Interviewer: How does a nanobody grip a surface where greasy side chains lie among acidic ones?

Designer: That is the problem at this largely helical site on a DUF2249 domain-containing protein from Gammaproteobacteria. A binder has to cover nonpolar surface while leaving nearby carboxylates with water or polar partners. All structures here are computed, and each shift in binding is a prediction model's rating of the interface, not a measurement.

Interviewer: The target sequence is: MCKEIILDVHEMQSPEPMEVVMKGLENLKQGEYLRMLHRMQPFPLYDILLDNGFRYKVTDGEYGFDIYMWFAKDKKTGELIKSLI

The starting nanobody is: QVQLVESGGGSVQAGGSLRLSCAASGSLSRFKTLAWFRQAPGKGREGVAVIGQGTYYADAVKGRFTISQDNAKNTLYLQMNSLKPEDTAMYYCAASPFYLRADSLSRAAYYFYWGQGTQVTVSS

Co-folded model of the target and the binder:
Amino acid sequence: MCKEIILDVHEMQSPEPMEVVMKGLENLKQGEYLRMLHRMQPFPLYDILLDNGFRYKVTDGEYGFDIYMWFAKDKKTGELIKSLI
Amino acid sequence: QVQLVESGGGSVQAGGSLRLSCAASGSLSRFKTLAWFRQAPGKGREGVAVIGQGTYYADAVKGRFTISQDNAKNTLYLQMNSLKPEDTAMYYCAASPFYLRADSLSRAAYYFYWGQGTQVTVSS
């Protein structure tokens, strides 16, 4: 039972996408994952995710890229995301 | 819900010193990265000093400015020595709940909590 939280930033200009995703991460709970809909890969975000106990997966998306983000220790959510992609 | 309030700004002659303080309404220890930014007229906000996994300074202030944190007083400080007219700016205290990497430390977009600013004016 995993909850998807969609962050649609594909029309936003820097720095708004980063502000949105960082707030989403601050509010994230076990059993939830973020799915960010983006035009571009947010490369600076990836190291921040890893340093702060998150995992991520990037896929092709409707507007360019979809970035999935979840807690590293949330194995059930991680397995679900692997099965979706 | 966290409010940050800066104080200690003012006018000083070149070569002088000021100490800025940033009081938080919640515990500062919840933040992994704390910083001072400044904004001169007609310019963007720039990172000046950061305390996170380590301590980092902009090149323009190295050796003159010192960032410190007093968790017992729930306050972040910026000691500014040997002040120059070029240091004239509005100074802002900022906080992030996340550890940040070196290439992100001076970027305002990675900080969620901001004070209203305190003016520092250095006359020649």
């Amino acid at each position: 039972m995993c909850k998807e939280i969609i962050l649609d930033v594909h029309e936003m200009q820097s720095p708004e996408p980063m502000e949105v995703v960082m707030k989403g991460l601050e509010n994230l709970k076990q059993g939830e994952y973020l799915r960010m809909l983006h035009r571009m890969q947010p490369f600076p975000l990836y190291d921040i995710l890893l340093d702060n106990g998150f995992r991520y997966k990037v896929t092709d998306g409707e507007y360019g890229f979809d970035i999935y983000m979840w807690f590293a220790k949330d194995k059930k959510t991680g397995e679900l995301i692997k099965s979706l992609i | 819900q966290v409010q940050l309030v800066e104080s200690g700004g003012g006018s000083v002659q070149a070569g002088g010193s000021l100490r800025l303080s940033c009081a938080a309404s919640g515990s500062l220890s919840r933040f992994k990265t704390l910083a001072w930014f400044r904004q001169a007229p007609g310019k963007g906000r720039e990172g000046v000093a950061v305390i996170g996994q380590g301590t980092y300074y902009a090149d323009a202030v190295k050796g003159r400015f010192t960032i410190s944190q007093d968790n017992a007083k729930n306050t972040l400080y910026l000691q500014m020595n040997s002040l120059k007219p070029e240091d004239t700016a509005m100074y802002y205290c900022a906080a992030s709940p996340f550890y940040l990497r070196a290439d992100s430390l001076s970027r305002a977009a990675y900080y969620f909590y901001w004070g209203q600013g305190t003016q520092v004016t250095v006359s020649s």

Numbering runs sequentially along each chain, without an antibody scheme. Where do the two meet?

Designer: Mostly at the binder's CDR3 loop, which spans the target's helical stretches around M22 and I48. CDR1 adds R30. In what follows, position 30 and positions from 97 upward are the binder's, and all others are the target's.

Interviewer: Each round builds on the best design so far. What does F98Y/R101K, in CDR3, do to the starting one?

Designer: Predicted binding is greatly reduced. Originally F98 nestles among the target's M22, L25, E26, N52 and F54, while R101 forms salt bridges with D47 and D51. The variant cannot be placed reliably, so I can't say whether the added hydroxyl, the lost guanidinium group or both are responsible.

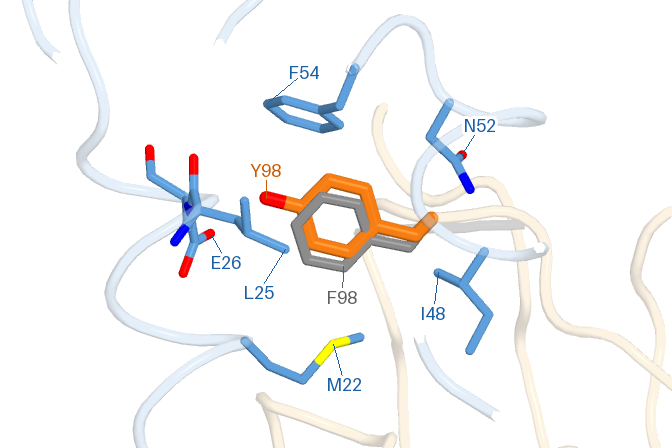
F98Y among target M22, L25, E26, N52 and F54, with the old side chain gray, the new one orange and target residues blue. Here and below, any dashes link polar atoms that lie close in one sampled model; the text counts only contacts that most of the models share.

Interviewer: What about P97V/A109E, in the same loop?

Designer: That is expected to enhance affinity, and both changes carry forward. V97 rests against the target's E26, as proline does. Alanine at 109 reaches only P15, whereas glutamate extends to M18 and E19 too. The longer reach may help, but neither change can take the credit alone.

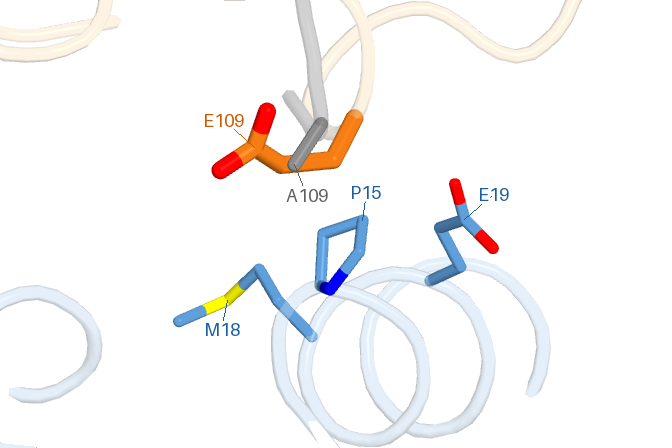
A109E beside target P15, M18 and E19.

Interviewer: How does F98G fare on that background?

Designer: It is far inferior by the score. Glycine removes the whole ring lying against M22, L25 and F54, and no dependable binding arrangement emerges. I infer that the ring anchors CDR3, though glycine may also loosen the backbone.

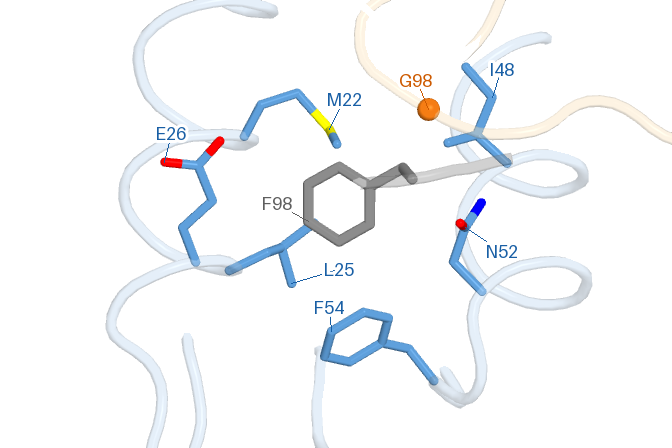
F98G with target M22, L25, E26, N52 and F54.

Interviewer: And Y110I, further along CDR3?

Designer: Predicted binding is essentially unchanged, so tyrosine stays. Y110 touches M18, M22 and I48, and isoleucine keeps M18 and I48. Meanwhile the binder's L100 picks up I48, and its R107 meets P44. A smaller hydrophobic side chain seems adequate, perhaps because those contacts compensate.

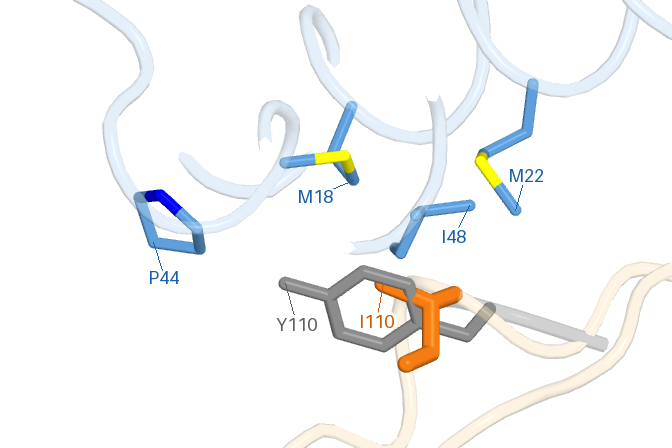
Y110I near target M18, M22, P44 and I48.

Interviewer: What comes of Y99P/F112Q?

Designer: The pair is expected to reduce affinity. Y99 makes a backbone hydrogen bond to the target's N52. Proline, which constrains the backbone and has no amide hydrogen, still touches N52 but loses that bond. At 112, phenylalanine contacts K23 in this design, and the more polar glutamine contacts M22 and K23. R101 also loses its salt bridge to D47. The missing polar bonds could explain the decline, though the two changes aren't separated.

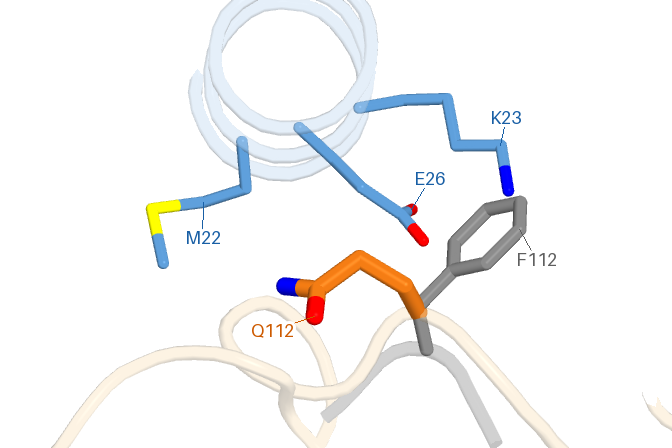
F112Q alongside target M22, K23 and E26.

Interviewer: Where does F98L/Y110M land?

Designer: Far below the best design so far, by the score. Leucine at 98 retains M22 and N52 but gives up L25, E26 and F54. Methionine at 110 holds only I48, losing M18 and M22. Y99 also stops packing against N52, and new contacts from L100 to I48 and R107 to P44 don't rescue the design. Both replacements are hydrophobic, which suggests that shape matters as well as greasiness.

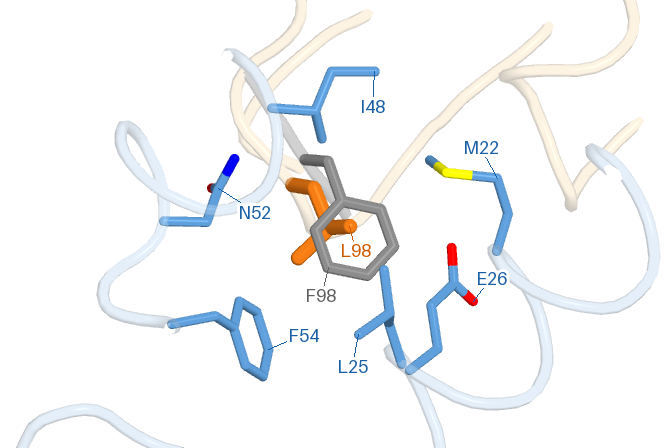
F98L amid target M22, L25, E26, N52 and F54.

Interviewer: What happens with R101I/E109D?

Designer: Predicted binding is reduced. Isoleucine still leans on D47 but has no charge to replace arginine's salt bridges with D47 and D51. Aspartate at 109 keeps glutamate's neighbours, P15, M18 and E19. That makes the lost charge pairing the likelier cause, although shortening 109 could contribute.

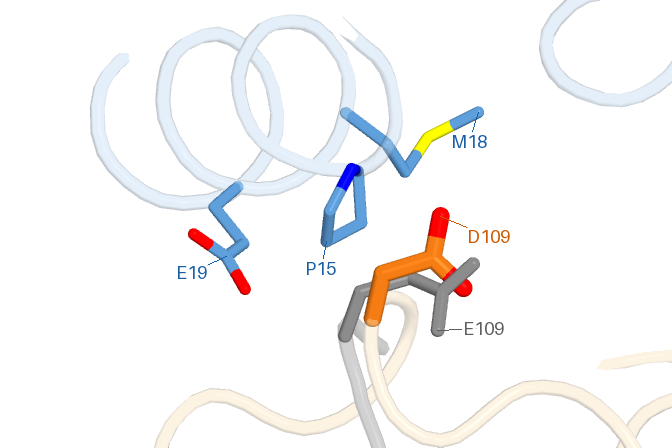
E109D next to target P15, M18 and E19.

Interviewer: And E109M by itself?

Designer: The score rates it about level, and E109 remains. Methionine covers P15 and M18 but no longer reaches E19. Since a neutral side chain of similar length does as well, the negative charge appears dispensable, and glutamate may serve mainly as packing material.

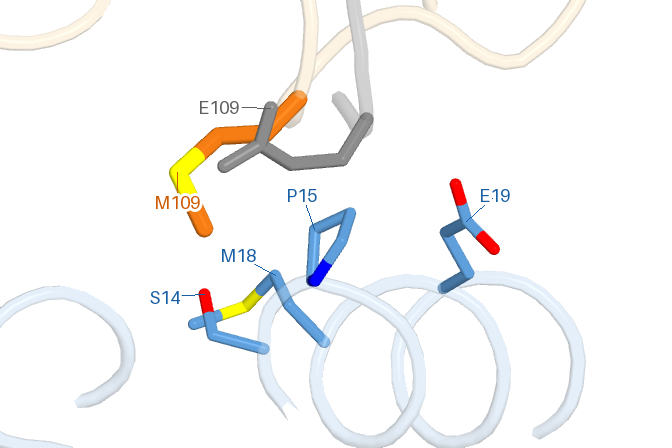
E109M with target S14, P15, M18 and E19.

Interviewer: What does the round with F98N show?

Designer: It is expected to reduce affinity sharply. A small polar amide replaces the ring that covers M22, L25 and F54, and probably suits that nonpolar patch poorly. The modelled complex is too uncertain to assign asparagine any contacts.

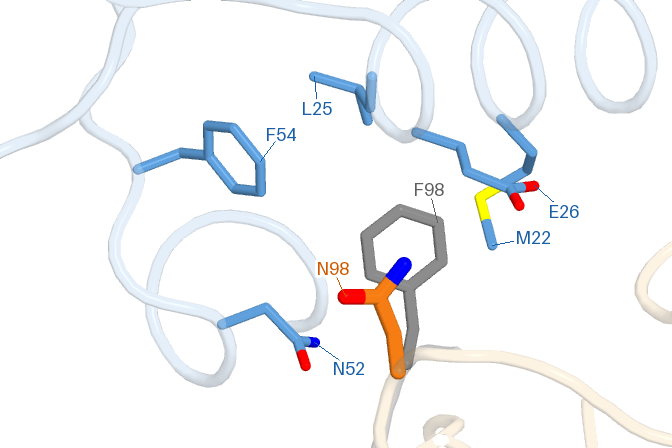
F98N, laid onto the earlier design's pose, with target M22, L25, E26, N52 and F54.

Interviewer: How about E109Y?

Designer: Predicted binding is greatly improved, and Y109 joins V97 in the best design so far. Tyrosine meets the same P15, M18 and E19 as glutamate, so the partners alone don't explain it. Plausibly its broad, rigid ring covers proline and methionine better than a flexible chain does. Removing a negative charge near E19 seems insufficient, because methionine does that too. L100 also gains contact with I48, though that occurs with Y110I without a net benefit.

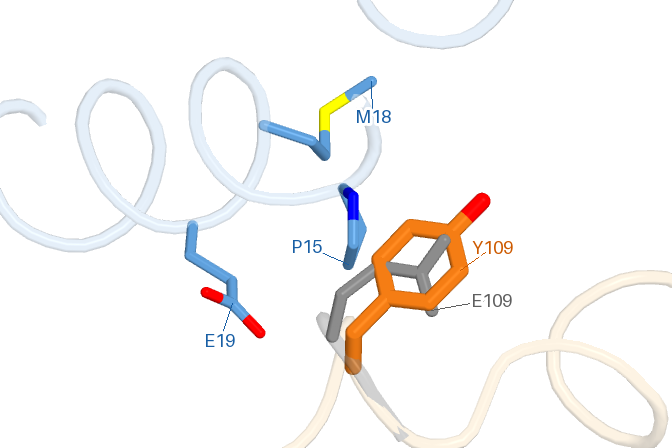
E109Y against target P15, M18 and E19.

Interviewer: From there, what is the effect of F98Y/L100Q?

Designer: That variant is markedly inferior by the score. It alters both the ring among M22, L25 and F54 and the leucine on I48, and yields no trustworthy placement. Both pairs containing F98Y fare badly, hinting that a hydroxyl is hard to accommodate there. Neither isolates it, however, and a polar glutamine at 100 could carry its own cost.

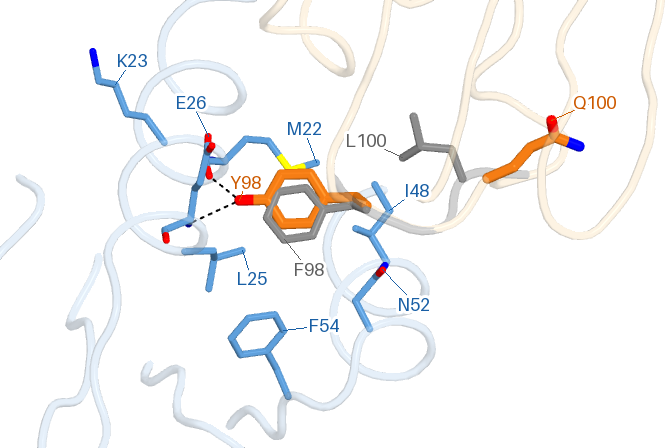
F98Y/L100Q with target M22, L25, E26, I48, N52 and F54.

Interviewer: What does V97W do?

Designer: Predicted binding is strongly reduced. Tryptophan keeps valine's contact with the target's E26 and even adds a hydrogen bond to it. But the binder's R30 loses its salt bridge to E26, and Y113 no longer packs against that residue. The bulky indole seems to crowd out the glutamate's existing partners, costing more than the new bond returns.

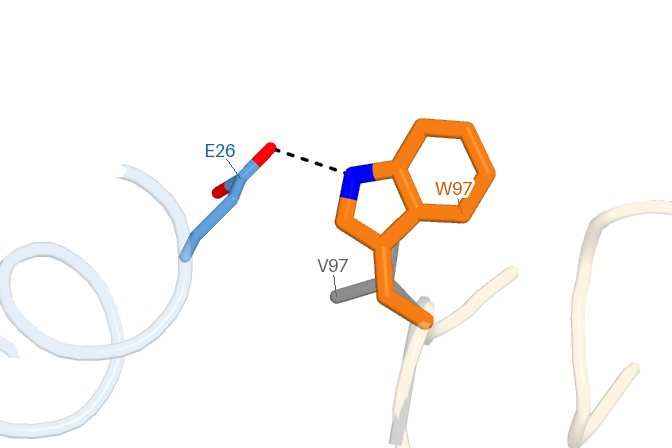
V97W beside target E26.

Interviewer: And F112L?

Designer: It is superior by the score and is kept. On this background phenylalanine touches E19, M22 and K23, while leucine touches just M22 and K23. The contacts offer no obvious reason for the gain. Perhaps a compact aliphatic group fits better against methionine and the hydrocarbon stem of lysine.

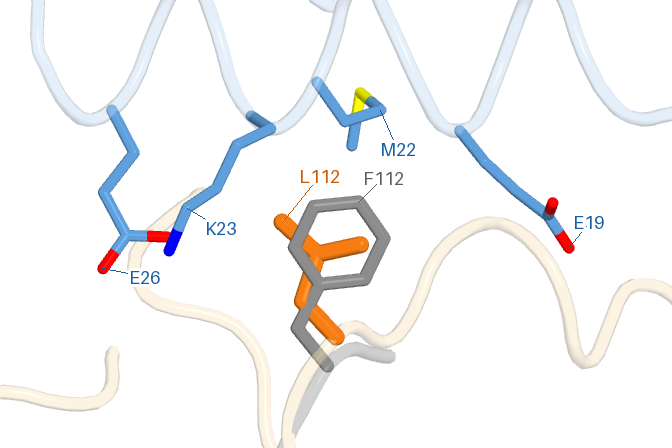
F112L near target E19, M22, K23 and E26.

Interviewer: How does R30D/R101H, spanning CDR1 and CDR3, compare?

Designer: It is expected to reduce affinity. R30 pairs with E26, whereas aspartate there makes no lasting contact with the target. Histidine at 101 touches D47 and hydrogen bonds to D51, but arginine's salt bridges are gone. Either loss could matter, and both fit the idea that these acids prefer long, positively charged partners.

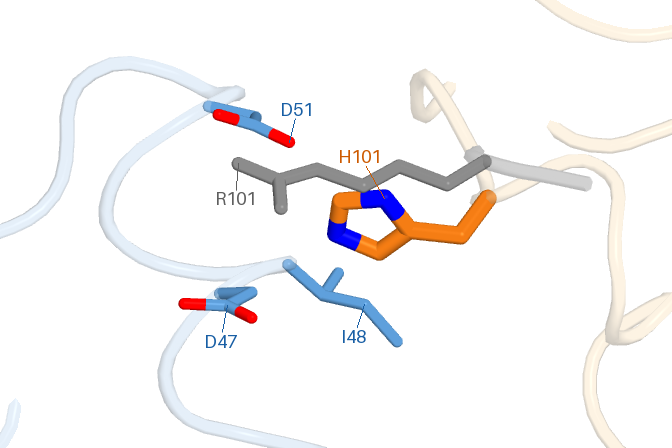
R101H facing target D47, I48 and D51.

Interviewer: What about V97F/L112F?

Designer: Predicted binding drops steeply. F97 still contacts E26, but the salt bridge from R30 disappears, as it does with tryptophan. Phenylalanine at 112 meets E19 and M22 in place of leucine's M22 and K23. Reversing the favorable F112L probably costs something, and bulk at 97 probably adds to it.

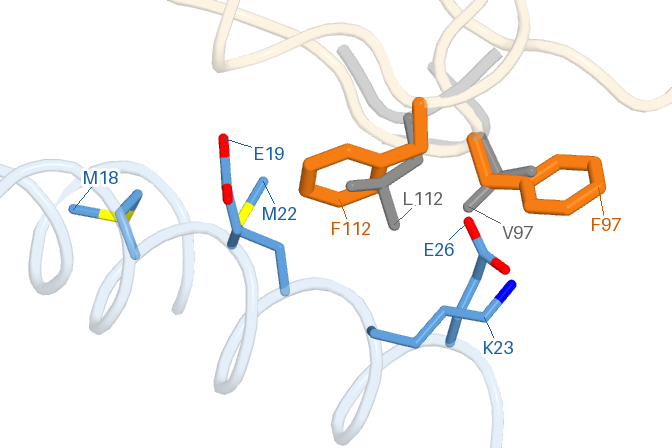
V97F/L112F with target M18, E19, M22, K23 and E26.

Interviewer: And the round with L112E?

Designer: By the score it is much inferior. Glutamate lies against M22 and K23 as leucine does, but brings a negative charge close to the target's E26. Repulsion, together with the loss of a nonpolar side chain, is a reasonable explanation, and the nearby lysine evidently doesn't make up for it.

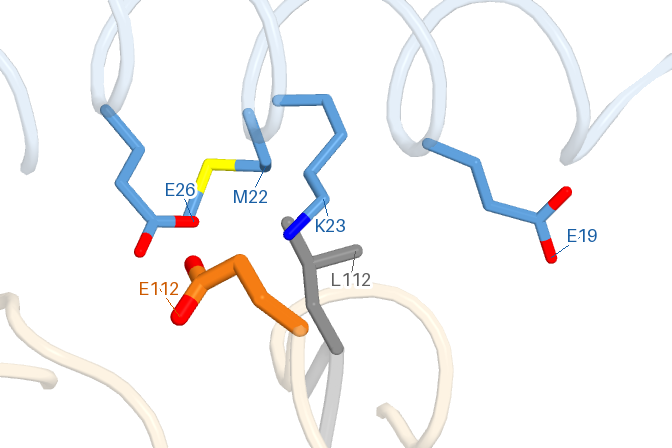
L112E among target E19, M22, K23 and E26.

Interviewer: Which design comes out best overall?

Designer: The one carrying P97V/A109Y/F112L relative to the start. Its predicted binding is greatly improved, and its interface is modelled with confidence.

Its sequence is: QVQLVESGGGSVQAGGSLRLSCAASGSLSRFKTLAWFRQAPGKGREGVAVIGQGTYYADAVKGRFTISQDNAKNTLYLQMNSLKPEDTAMYYCAASVFYLRADSLSRAYYYLYWGQGTQVTVSS

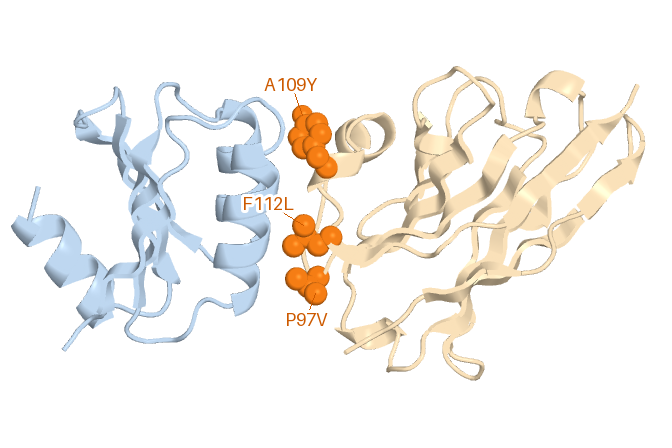
The whole final complex, with the target pale blue, the binder pale orange and the side chains of P97V/A109Y/F112L as orange spheres.

Interviewer: So what does this target want from a binder?

Designer: The predictions favor hydrophobic packing from CDR3, flanked by partners for the acids. Phenylalanine at 98 appears to be the anchor against M22, L25 and F54, since every variant replacing it fares far worse. Position 109 does best with tyrosine over P15, M18 and E19, and 112 with leucine against M22 and K23. Position 110 accepts tyrosine or isoleucine on M18 and I48.

Around that packing, they favor keeping arginine at 30 for E26 and at 101 for D47 and D51, and preserving the backbone hydrogen bond from 99 to N52, although that evidence comes from paired changes. A modest side chain such as valine at 97 seems to leave room for R30 and Y113 to engage E26. They disfavor large aromatics at 97, small or polar residues at 98, and a negative charge at 112.